# Fitting a minibinder to NirD

This site on NirD, the small subunit of nitrite reductase from Actinomycetes, poses a problem of mixed chemistry. Nonpolar side chains that favor burial lie among positively charged groups and loop backbone, which need either water or a polar partner. A 78-residue minibinder has to accommodate all of them on one surface.

Target sequence: MGGTVVEIASADGWTPVCRLDDLIPGRGVAALVDGAQVAVFRGLGDEVYAVGNLDPFSGAYVISRGIVGSRGGVPMVMSPMYKEAFDLRTGLCLDADDEAVALPVYQVRVQTAVAAEVG

Starting binder sequence: RDPLVEALDVVKDGVEVLFFVFQKEDGKYYLHIAMWDLADIEDFKIHRKDFDTLEDALKLAKELQAKPDVKKDVEKLN

Folding the sequences together gives this model.
Amino acid sequence: MGGTVVEIASADGWTPVCRLDDLIPGRGVAALVDGAQVAVFRGLGDEVYAVGNLDPFSGAYVISRGIVGSRGGVPMVMSPMYKEAFDLRTGLCLDADDEAVALPVYQVRVQTAVAAEVG
Amino acid sequence: RDPLVEALDVVKDGVEVLFFVFQKEDGKYYLHIAMWDLADIEDFKIHRKDFDTLEDALKLAKELQAKPDVKKDVEKLN
Repeated sequence: MGGTVVEIASADGWTPVCRLDDLIPGRGVAALVDGAQVAVFRGLGDEVYAVGNLDPFSGAYVISRGIVGSRGGVPMVMSPMYKEAFDLRTGLCLDADDEAVALPVYQVRVQTAVAAEVG
Repeated sequence: RDPLVEALDVVKDGVEVLFFVFQKEDGKYYLHIAMWDLADIEDFKIHRKDFDTLEDALKLAKELQAKPDVKKDVEKLN
């Protein structure tokens, strides 16, 4: 992967999952990291988030297909199954006060690769 | 839990519509349709239709995806 690369912390350090330019602002992609399905999002301010792809209410691996938005300045994604919103920073469900309902959160970084010199 | 076997989407005229086909435990299928108003993403509607076969579920999903007024045609499912 060339250019600016999105990486997720993994057992062996950092796993590249896509280029930043592959992420449409407000959209997500699914990736495999250490055998887990991870939903990777680009926020409207170019922040990058990584959370689990499993919707805990429906049991479907669909969080990456959710709609990204904000509630009171909190970046969130809504599951396409039953409209549950999850805080993209913490994974917590915003529609429930139950701390046991959360997506796993993954550490993510954006690495600007040295541009290949054009000959 | 029911595996997602196909996914389609469309964005037209201020709405986004997702079409998910799941396979049930009995081997039959359902089409889950989620529709958002992009100007108010809290305005979210769900439709579900059950089918005996994957082909029939996909046929409806693809027909709706291709319609010029997808919002109107999805709303007719209720």

Every structure and outcome here is a computed prediction, with no laboratory measurement behind it. Each design is made from, and compared with, the best one so far, called the reference.

## 1. p.Phe44Met

Q: What does p.Phe44Met, in the binder's fourth strand, do to the starting design?

A: It is predicted to be harmless, with no real gain. Phe44 rests against target Pro80 and Lys83. The flexible methionine keeps these, reaches target Ile67 and Met78, and hydrogen bonds to Lys83 through its backbone. Binder Ile41 loses touch with Met78, which may offset the additions. The starting design remains the reference.

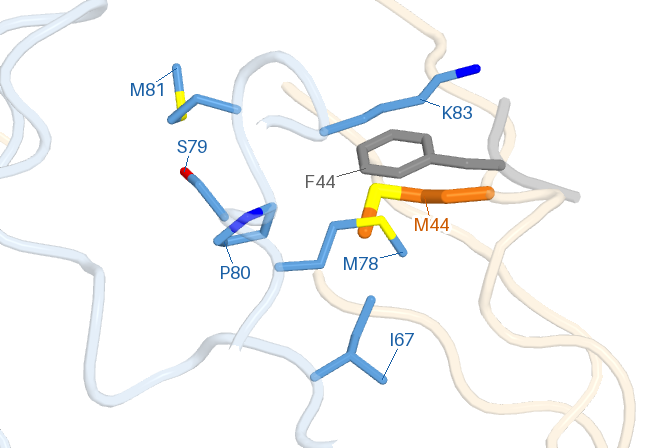
p.Phe44Met near target Ile67, Met78, Pro80 and Lys83, with the old side chain gray, the new one orange and target residues blue. In every panel, a dashed line is a polar contact in that particular model; the discussion ignores those that don't recur across predictions.

## 2. p.Ile46Glu

Q: How does p.Ile46Glu, further along that strand, fare?

A: The mutation is predicted to be very harmful and is dropped. Ile46 lies against target Tyr82, whereas the mutant cannot be placed reliably on the target. A carboxylate is probably costly to strip of water beside this aromatic ring.

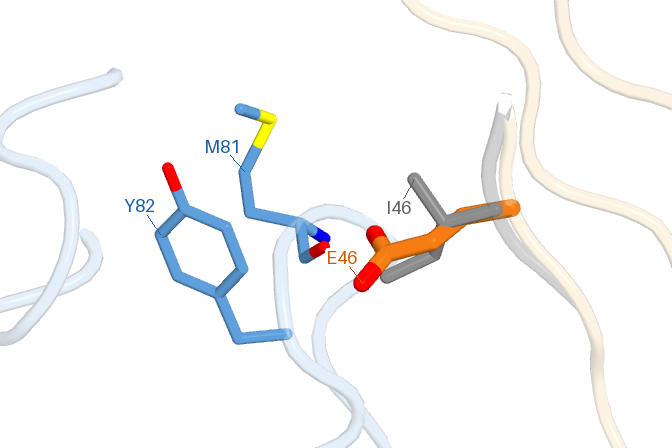
p.Ile46Glu laid onto the reference pose, beside target Met81 and Tyr82.

## 3. p.Ile41Thr

Q: What follows from p.Ile41Thr in a binder loop?

A: A harmful effect is predicted, so isoleucine stays. Ile41 spans target Ile67 and Met78, but threonine reaches only Ile67. Although binder Phe44 now also meets Ile67, the smaller, more polar threonine seems to cover this nonpolar patch less well.

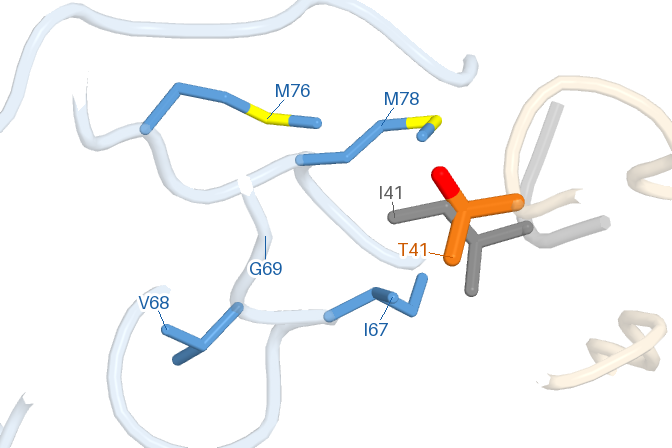
p.Ile41Thr with target Ile67, Met76 and Met78.

## 4. p.Glu16Tyr

Q: How does p.Glu16Tyr, in the second strand, compare with the reference?

A: It is predicted to be helpful, and this design becomes the reference. Glu16 forms a salt bridge with target Arg27. Tyrosine instead lies against Arg27 and target Ile67 and hydrogen bonds to the backbone of target Arg65, while binder Trp36 gains contact with target Met78 and Ser79. A ring tipped with a hydroxyl apparently offers more here than the charge pair.

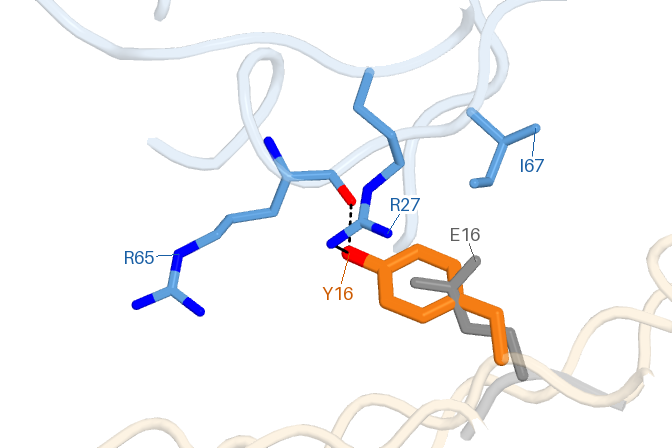
p.Glu16Tyr with target Arg27, Arg65 and Ile67.

## 5. p.His32Leu and p.Ala34Trp

Q: What happens when the third strand takes both p.His32Leu and p.Ala34Trp?

A: The pair is predicted to be very harmful and is not kept. In the reference, His32 hydrogen bonds to the backbone of target Pro80 and touches target Met81, while Ala34 sits against Pro80. The mutant has no dependable pose. Leucine cannot make that bond and tryptophan may crowd the proline, but this design cannot separate the effects.

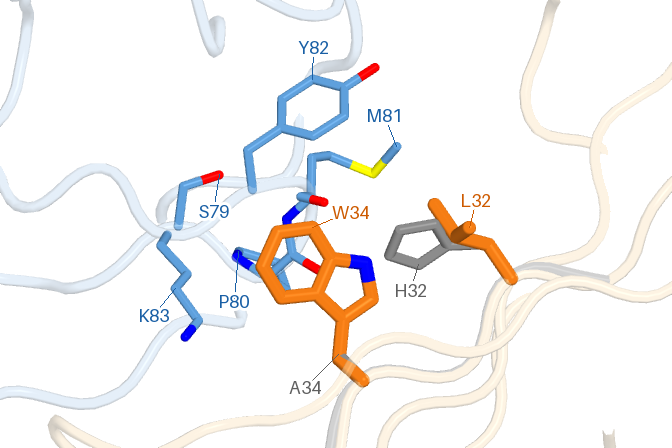
p.His32Leu and p.Ala34Trp laid onto the reference pose, near target Pro80, Met81 and Tyr82.

## 6. p.Arg1Phe and p.Phe44Met

Q: What comes of combining p.Arg1Phe, at the binder's N-terminus, with p.Phe44Met?

A: Together they are predicted to be helpful, and both enter the reference. Arg1 touches only target Gly59, whereas phenylalanine also covers target Phe57 and Ser58. Met44 retains the contacts with target Met78, Pro80 and Lys83 and adds a backbone hydrogen bond to Lys83, which binder Ile46 now touches too. The neutral result of design 1 hints that position 1 matters more, though that comparison uses a different reference.

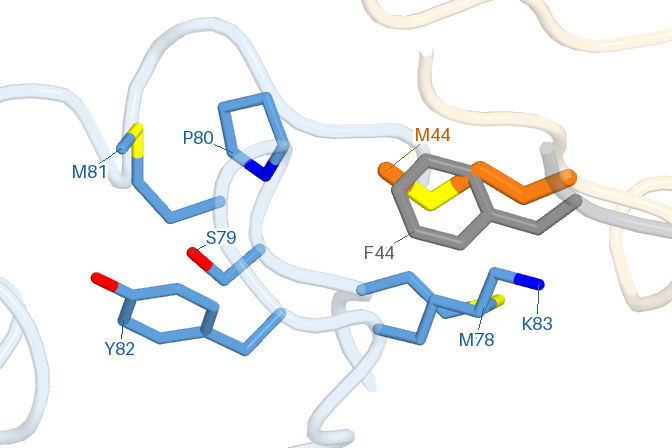
p.Phe44Met with target Met78, Pro80 and Lys83.

## 7. p.Ile41Met

Q: What is the effect of the loop mutation p.Ile41Met?

A: It is predicted to be harmful, and the reference stands. Both side chains touch target Ile67, and binder Glu42 gains contact with target Met76, so the contacts do not explain the loss.

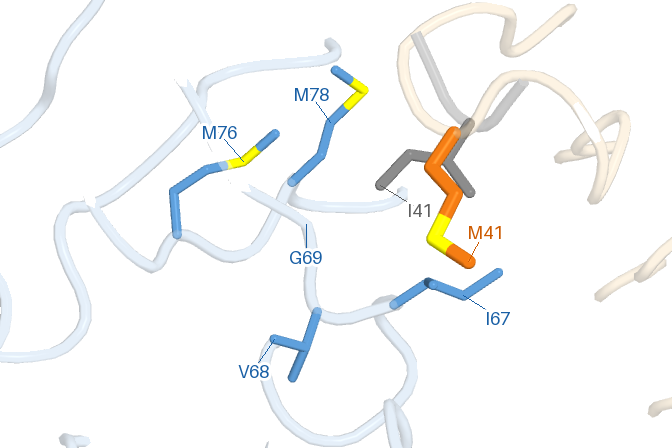
p.Ile41Met with target Ile67, Met76 and Met78.

## 8. p.Phe1His

Q: How does the design respond to p.Phe1His at the N-terminus?

A: The swap is predicted to be harmless but no improvement, so Phe1 stays. Histidine gives up target Phe57, remains against target Ser58 and Gly59, and hydrogen bonds to their backbone. The polar bonds may roughly repay the lost packing.

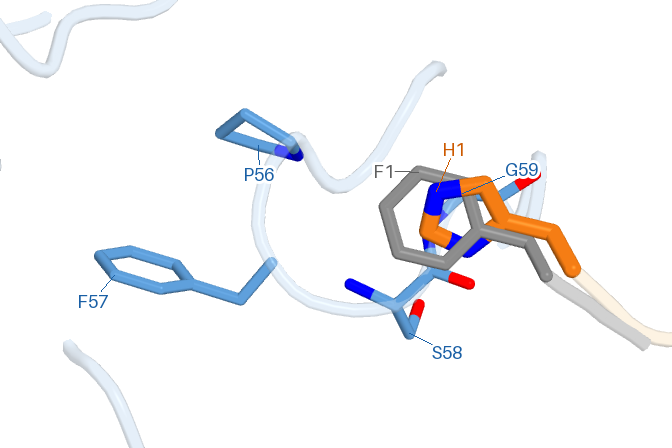
p.Phe1His with target Phe57, Ser58 and Gly59.

## 9. p.His32Leu and p.Met44Gln

Q: What do p.His32Leu and p.Met44Gln, in the third and fourth strands, do together?

A: They are predicted to be severely harmful, and neither is kept. Leu32 still touches target Met81 but lacks the hydrogen bond to the backbone of target Pro80. Gln44 touches and hydrogen bonds to target Lys83, yet loses methionine's packing on target Met78 and Pro80. Either loss could be responsible.

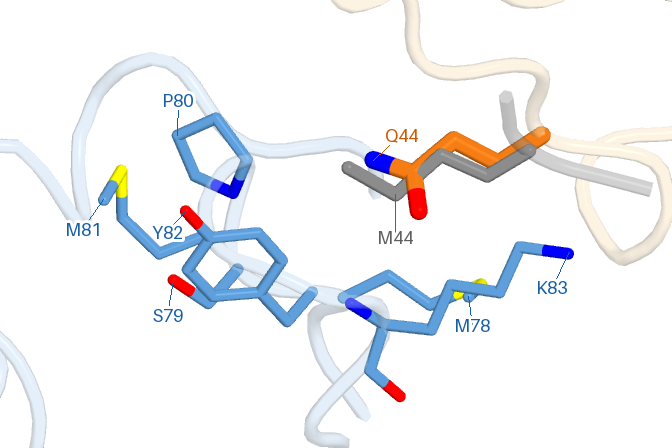
p.Met44Gln with target Met78, Pro80 and Lys83.

## 10. p.Asp9Ile

Q: Where does p.Asp9Ile, in the first strand, leave the design?

A: Far behind the reference: it is predicted to be very harmful and is discarded. Asp9 forms a salt bridge with target Arg65, and with isoleucine no reliable arrangement of the complex emerges. The arginine probably needs an acidic partner here.

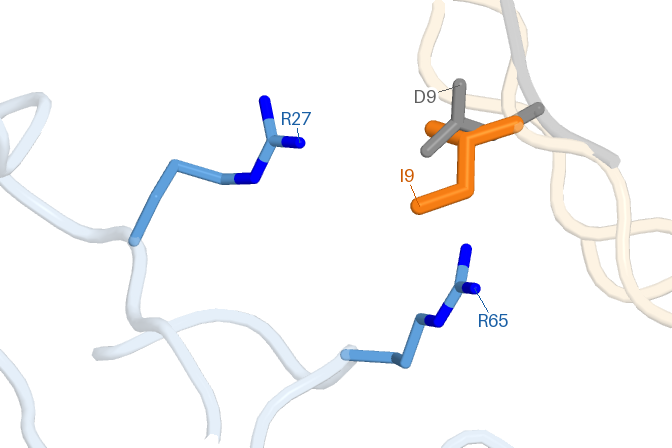
p.Asp9Ile laid onto the reference pose, near target Arg27 and Arg65.

## 11. p.Leu18Val

Q: What results from p.Leu18Val in the second strand?

A: The mutation is predicted to be helpful and joins the reference. Leu18 presses on target Arg65 and Pro80, whereas the shorter valine only grazes them, and binder Tyr16 now packs against Arg65. Trimming this side chain may let its neighbors settle closer, and valine's branched shape generally suits a strand.

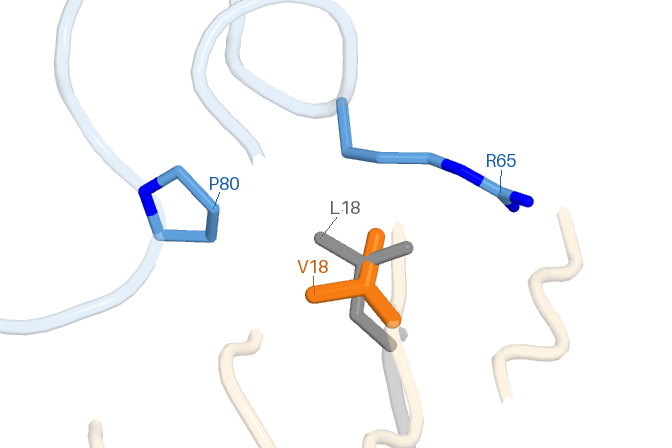
p.Leu18Val with target Arg65 and Pro80.

## 12. p.His32Val

Q: How does p.His32Val, in the third strand, fare?

A: A very harmful effect is predicted, so His32 stays. Valine loses the hydrogen bond to the backbone of target Pro80 and scarcely reaches target Met81. This single mutation suggests that histidine's bond, its reach or both are important, and that losing them may contribute to the results of designs 5 and 9.

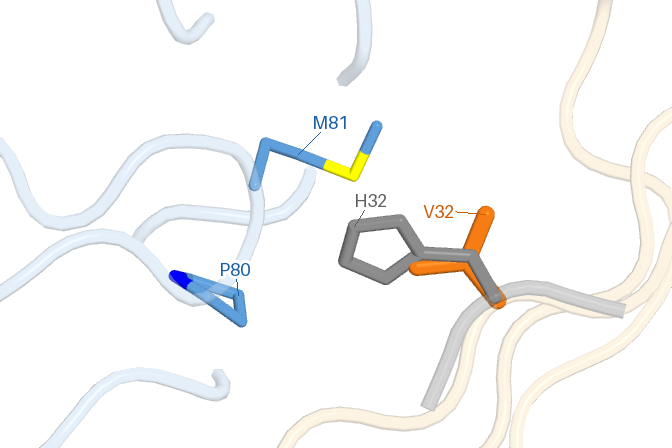
p.His32Val with target Pro80 and Met81.

## 13. p.Phe1His

Q: What does p.Phe1His do now that the binder carries Val18?

A: Again it is predicted to be harmless, and the reference is unchanged. Phe1 lies against target Ser58 and Gly59, while histidine this time holds no lasting contact with the target. These terminal contacts therefore seem to count for little.

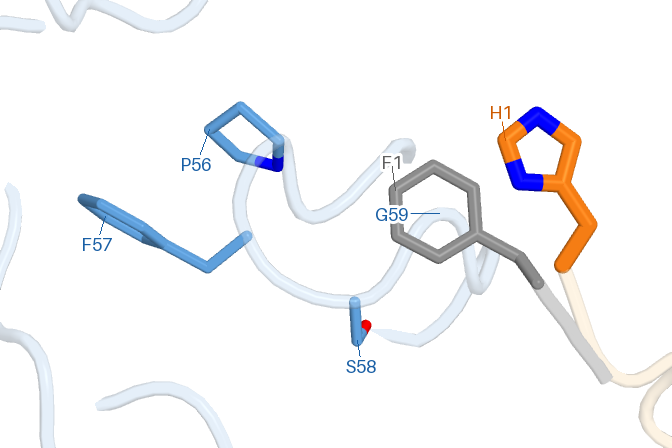
p.Phe1His beside target Pro56, Phe57, Ser58 and Gly59.

## 14. p.Leu4His and p.Ile46Met

Q: What is the outcome of p.Leu4His, in the N-terminal loop, with p.Ile46Met in the fourth strand?

A: The pair is predicted to be neutral and is not adopted. Either residue at position 4 only brushes target Tyr61 and Val62, and Met46 keeps isoleucine's contact with target Tyr82. Binder Val18 takes over from Tyr16 in packing on target Arg65, while binder Phe1 and Phe20 lose target Ser58 and Met81, respectively. Position 46 appears to accept another nonpolar side chain.

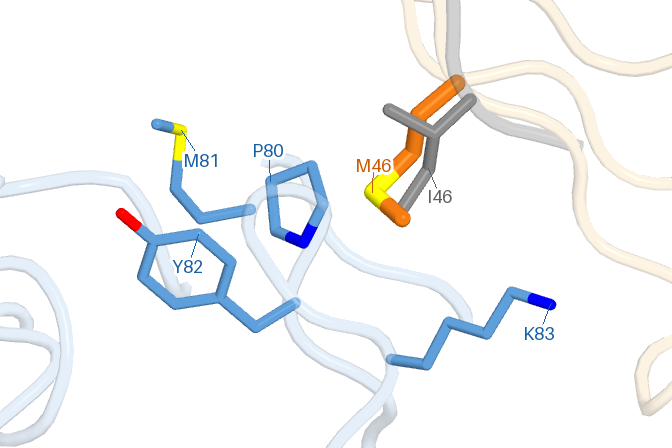
p.Ile46Met with target Met81, Tyr82 and Lys83.

## 15. p.Phe20Asp and p.Trp36Gln

Q: How do p.Phe20Asp and p.Trp36Gln, in the second and third strands, affect the design?

A: They are predicted to be strongly harmful and are dropped. Phe20 covers target Val62, Arg65, Pro80 and Met81, and Trp36 covers target Gly66, Ile67, Met78, Ser79 and Pro80. With both rings gone, the binder's placement is uncertain. Polar replacements probably suit this largely nonpolar surface poorly, though neither can be blamed alone.

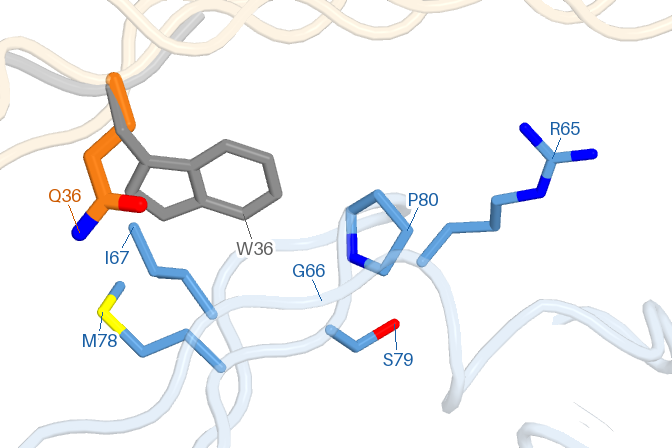
p.Trp36Gln laid onto the reference pose, near target Ile67, Met78 and Pro80.

## 16. p.Asp9Glu

Q: What does p.Asp9Glu do in the first strand?

A: It is predicted to be harmless, without benefit, so Asp9 stays. Glutamate preserves aspartate's salt bridges to target Arg27 and Arg65, although binder Ile41 slips off target Met78. Taken with design 10, this suggests that charge matters more than length here.

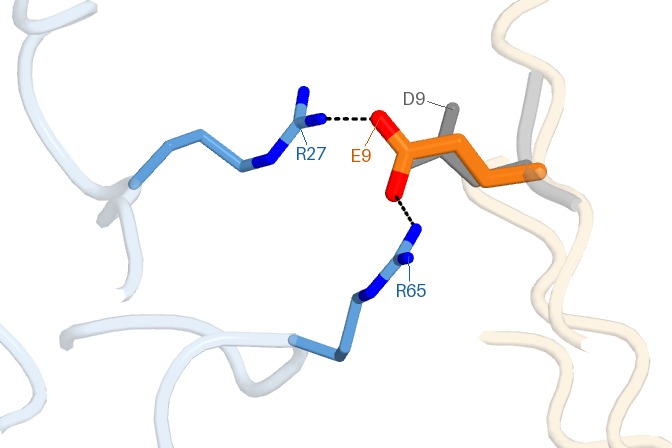
p.Asp9Glu with target Arg27 and Arg65.

## 17. p.Val18Tyr and p.Glu42Ser

Q: What happens with p.Val18Tyr in the second strand and p.Glu42Ser in a loop?

A: The combination is predicted to be very harmful and is set aside. In the reference, Val18 lightly touches target Arg65 and Pro80, and Glu42 forms a salt bridge with target Arg71. The mutant yields no trustworthy pose. Tyrosine may be too bulky, and serine cannot supply the charge, but their shares are unknown.

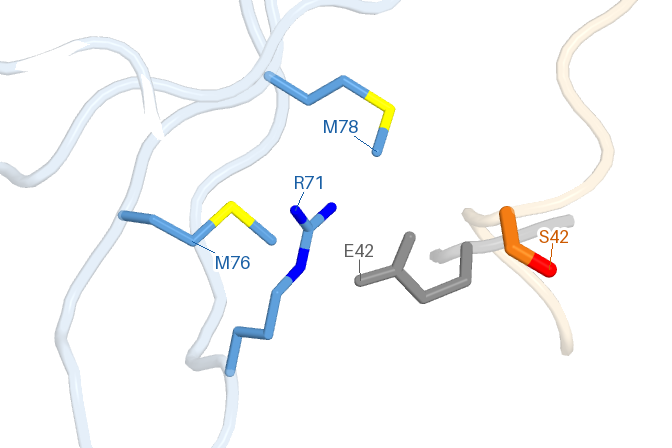
p.Glu42Ser with target Arg71, Met76 and Met78.

## 18. p.Phe1Met

Q: How does the N-terminal mutation p.Phe1Met compare?

A: It is predicted to make little difference, and Phe1 is retained. Methionine keeps the contact with target Gly59 and lets go of target Ser58. An aromatic ring does not seem necessary at this position.

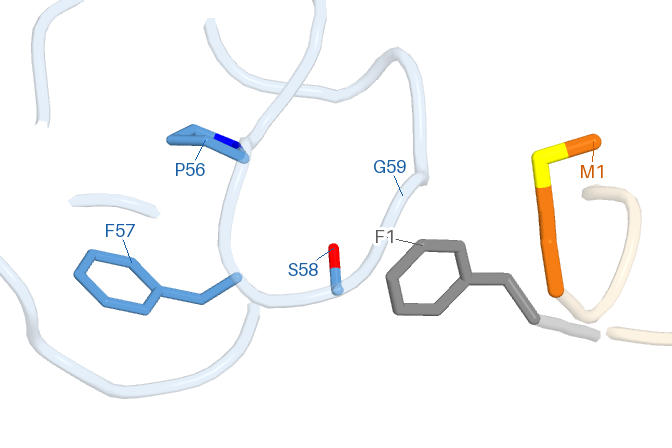
p.Phe1Met with target Phe57, Ser58 and Gly59.

## 19. p.Trp36Ser and p.Ile41Arg

Q: What results from p.Trp36Ser in the third strand and p.Ile41Arg in the following loop?

A: The pair is predicted to be harmless but no better, so the reference holds. Of tryptophan's broad footprint, Ser36 keeps only target Ile67. Arg41 leaves target Met78, lies against target Leu44 and Ile67, and hydrogen bonds to the backbone of target Gly26 and Val68.

Elsewhere, binder Ala7 and Val18 gain contact with target Arg65, and binder Asp43 forms a salt bridge with target Lys83. Binder Glu42 and Ile46 lose target Arg71 and Tyr82, respectively. The new interactions plausibly balance the lost ones, which does not show that either mutation would be tolerated alone.

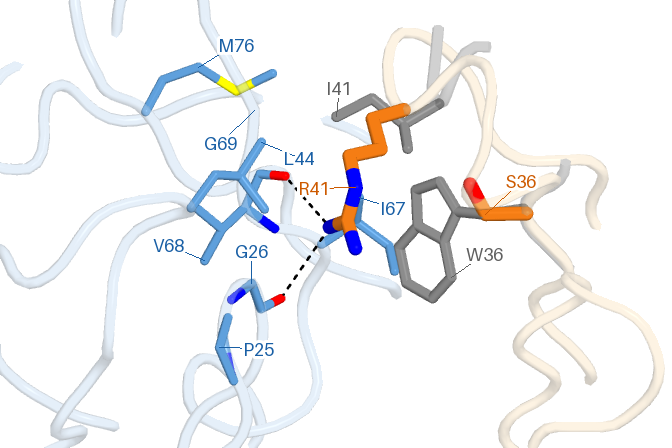
p.Trp36Ser and p.Ile41Arg with target Gly26, Leu44, Ile67 and Val68.

## The resulting binder

The best overall is design 11, which carries p.Arg1Phe, p.Glu16Tyr, p.Leu18Val and p.Phe44Met. It is predicted to be far better than the start, and its interface is modelled with confidence.

Final binder sequence: FDPLVEALDVVKDGVYVVFFVFQKEDGKYYLHIAMWDLADIEDMKIHRKDFDTLEDALKLAKELQAKPDVKKDVEKLN

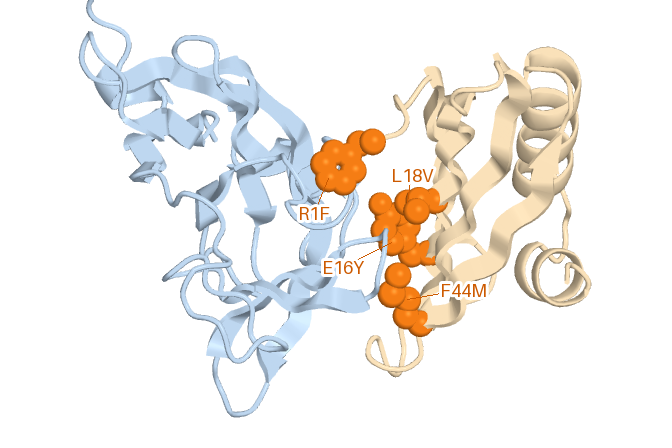
The whole final complex, with the target pale blue, the binder pale orange and side chains that differ from the start as orange spheres.

## What this target wants from a binder

The predictions favor a largely nonpolar face of strands over target Ile67 and the stretch from Met78 to Lys83. Binder Phe20, Phe22 and Trp36 supply rings, with a small Ala34, methionine or phenylalanine at 44, and isoleucine or methionine at 46. At binder position 41, isoleucine is preferred to threonine or methionine, and at 18, valine to leucine.

They also favor specific polar partners on the binder: His32 for the backbone of target Pro80, Tyr16 for the backbone of target Arg65, and an acid at 9 for target Arg27 and Arg65. Binder Glu42 pairs with target Arg71, though its own contribution is untested. Position 1 accepts phenylalanine, histidine or methionine.

The predictions argue against putting glutamate at 46, removing the acid at 9 or replacing His32 with an aliphatic residue. On the weaker evidence of paired mutations, they also disfavor bulky rings at 18 or 34, glutamine at 44, and polar residues at both 20 and 36. Loss of Trp36 is tolerated only in the design that also has Arg41, where new contacts appear to compensate.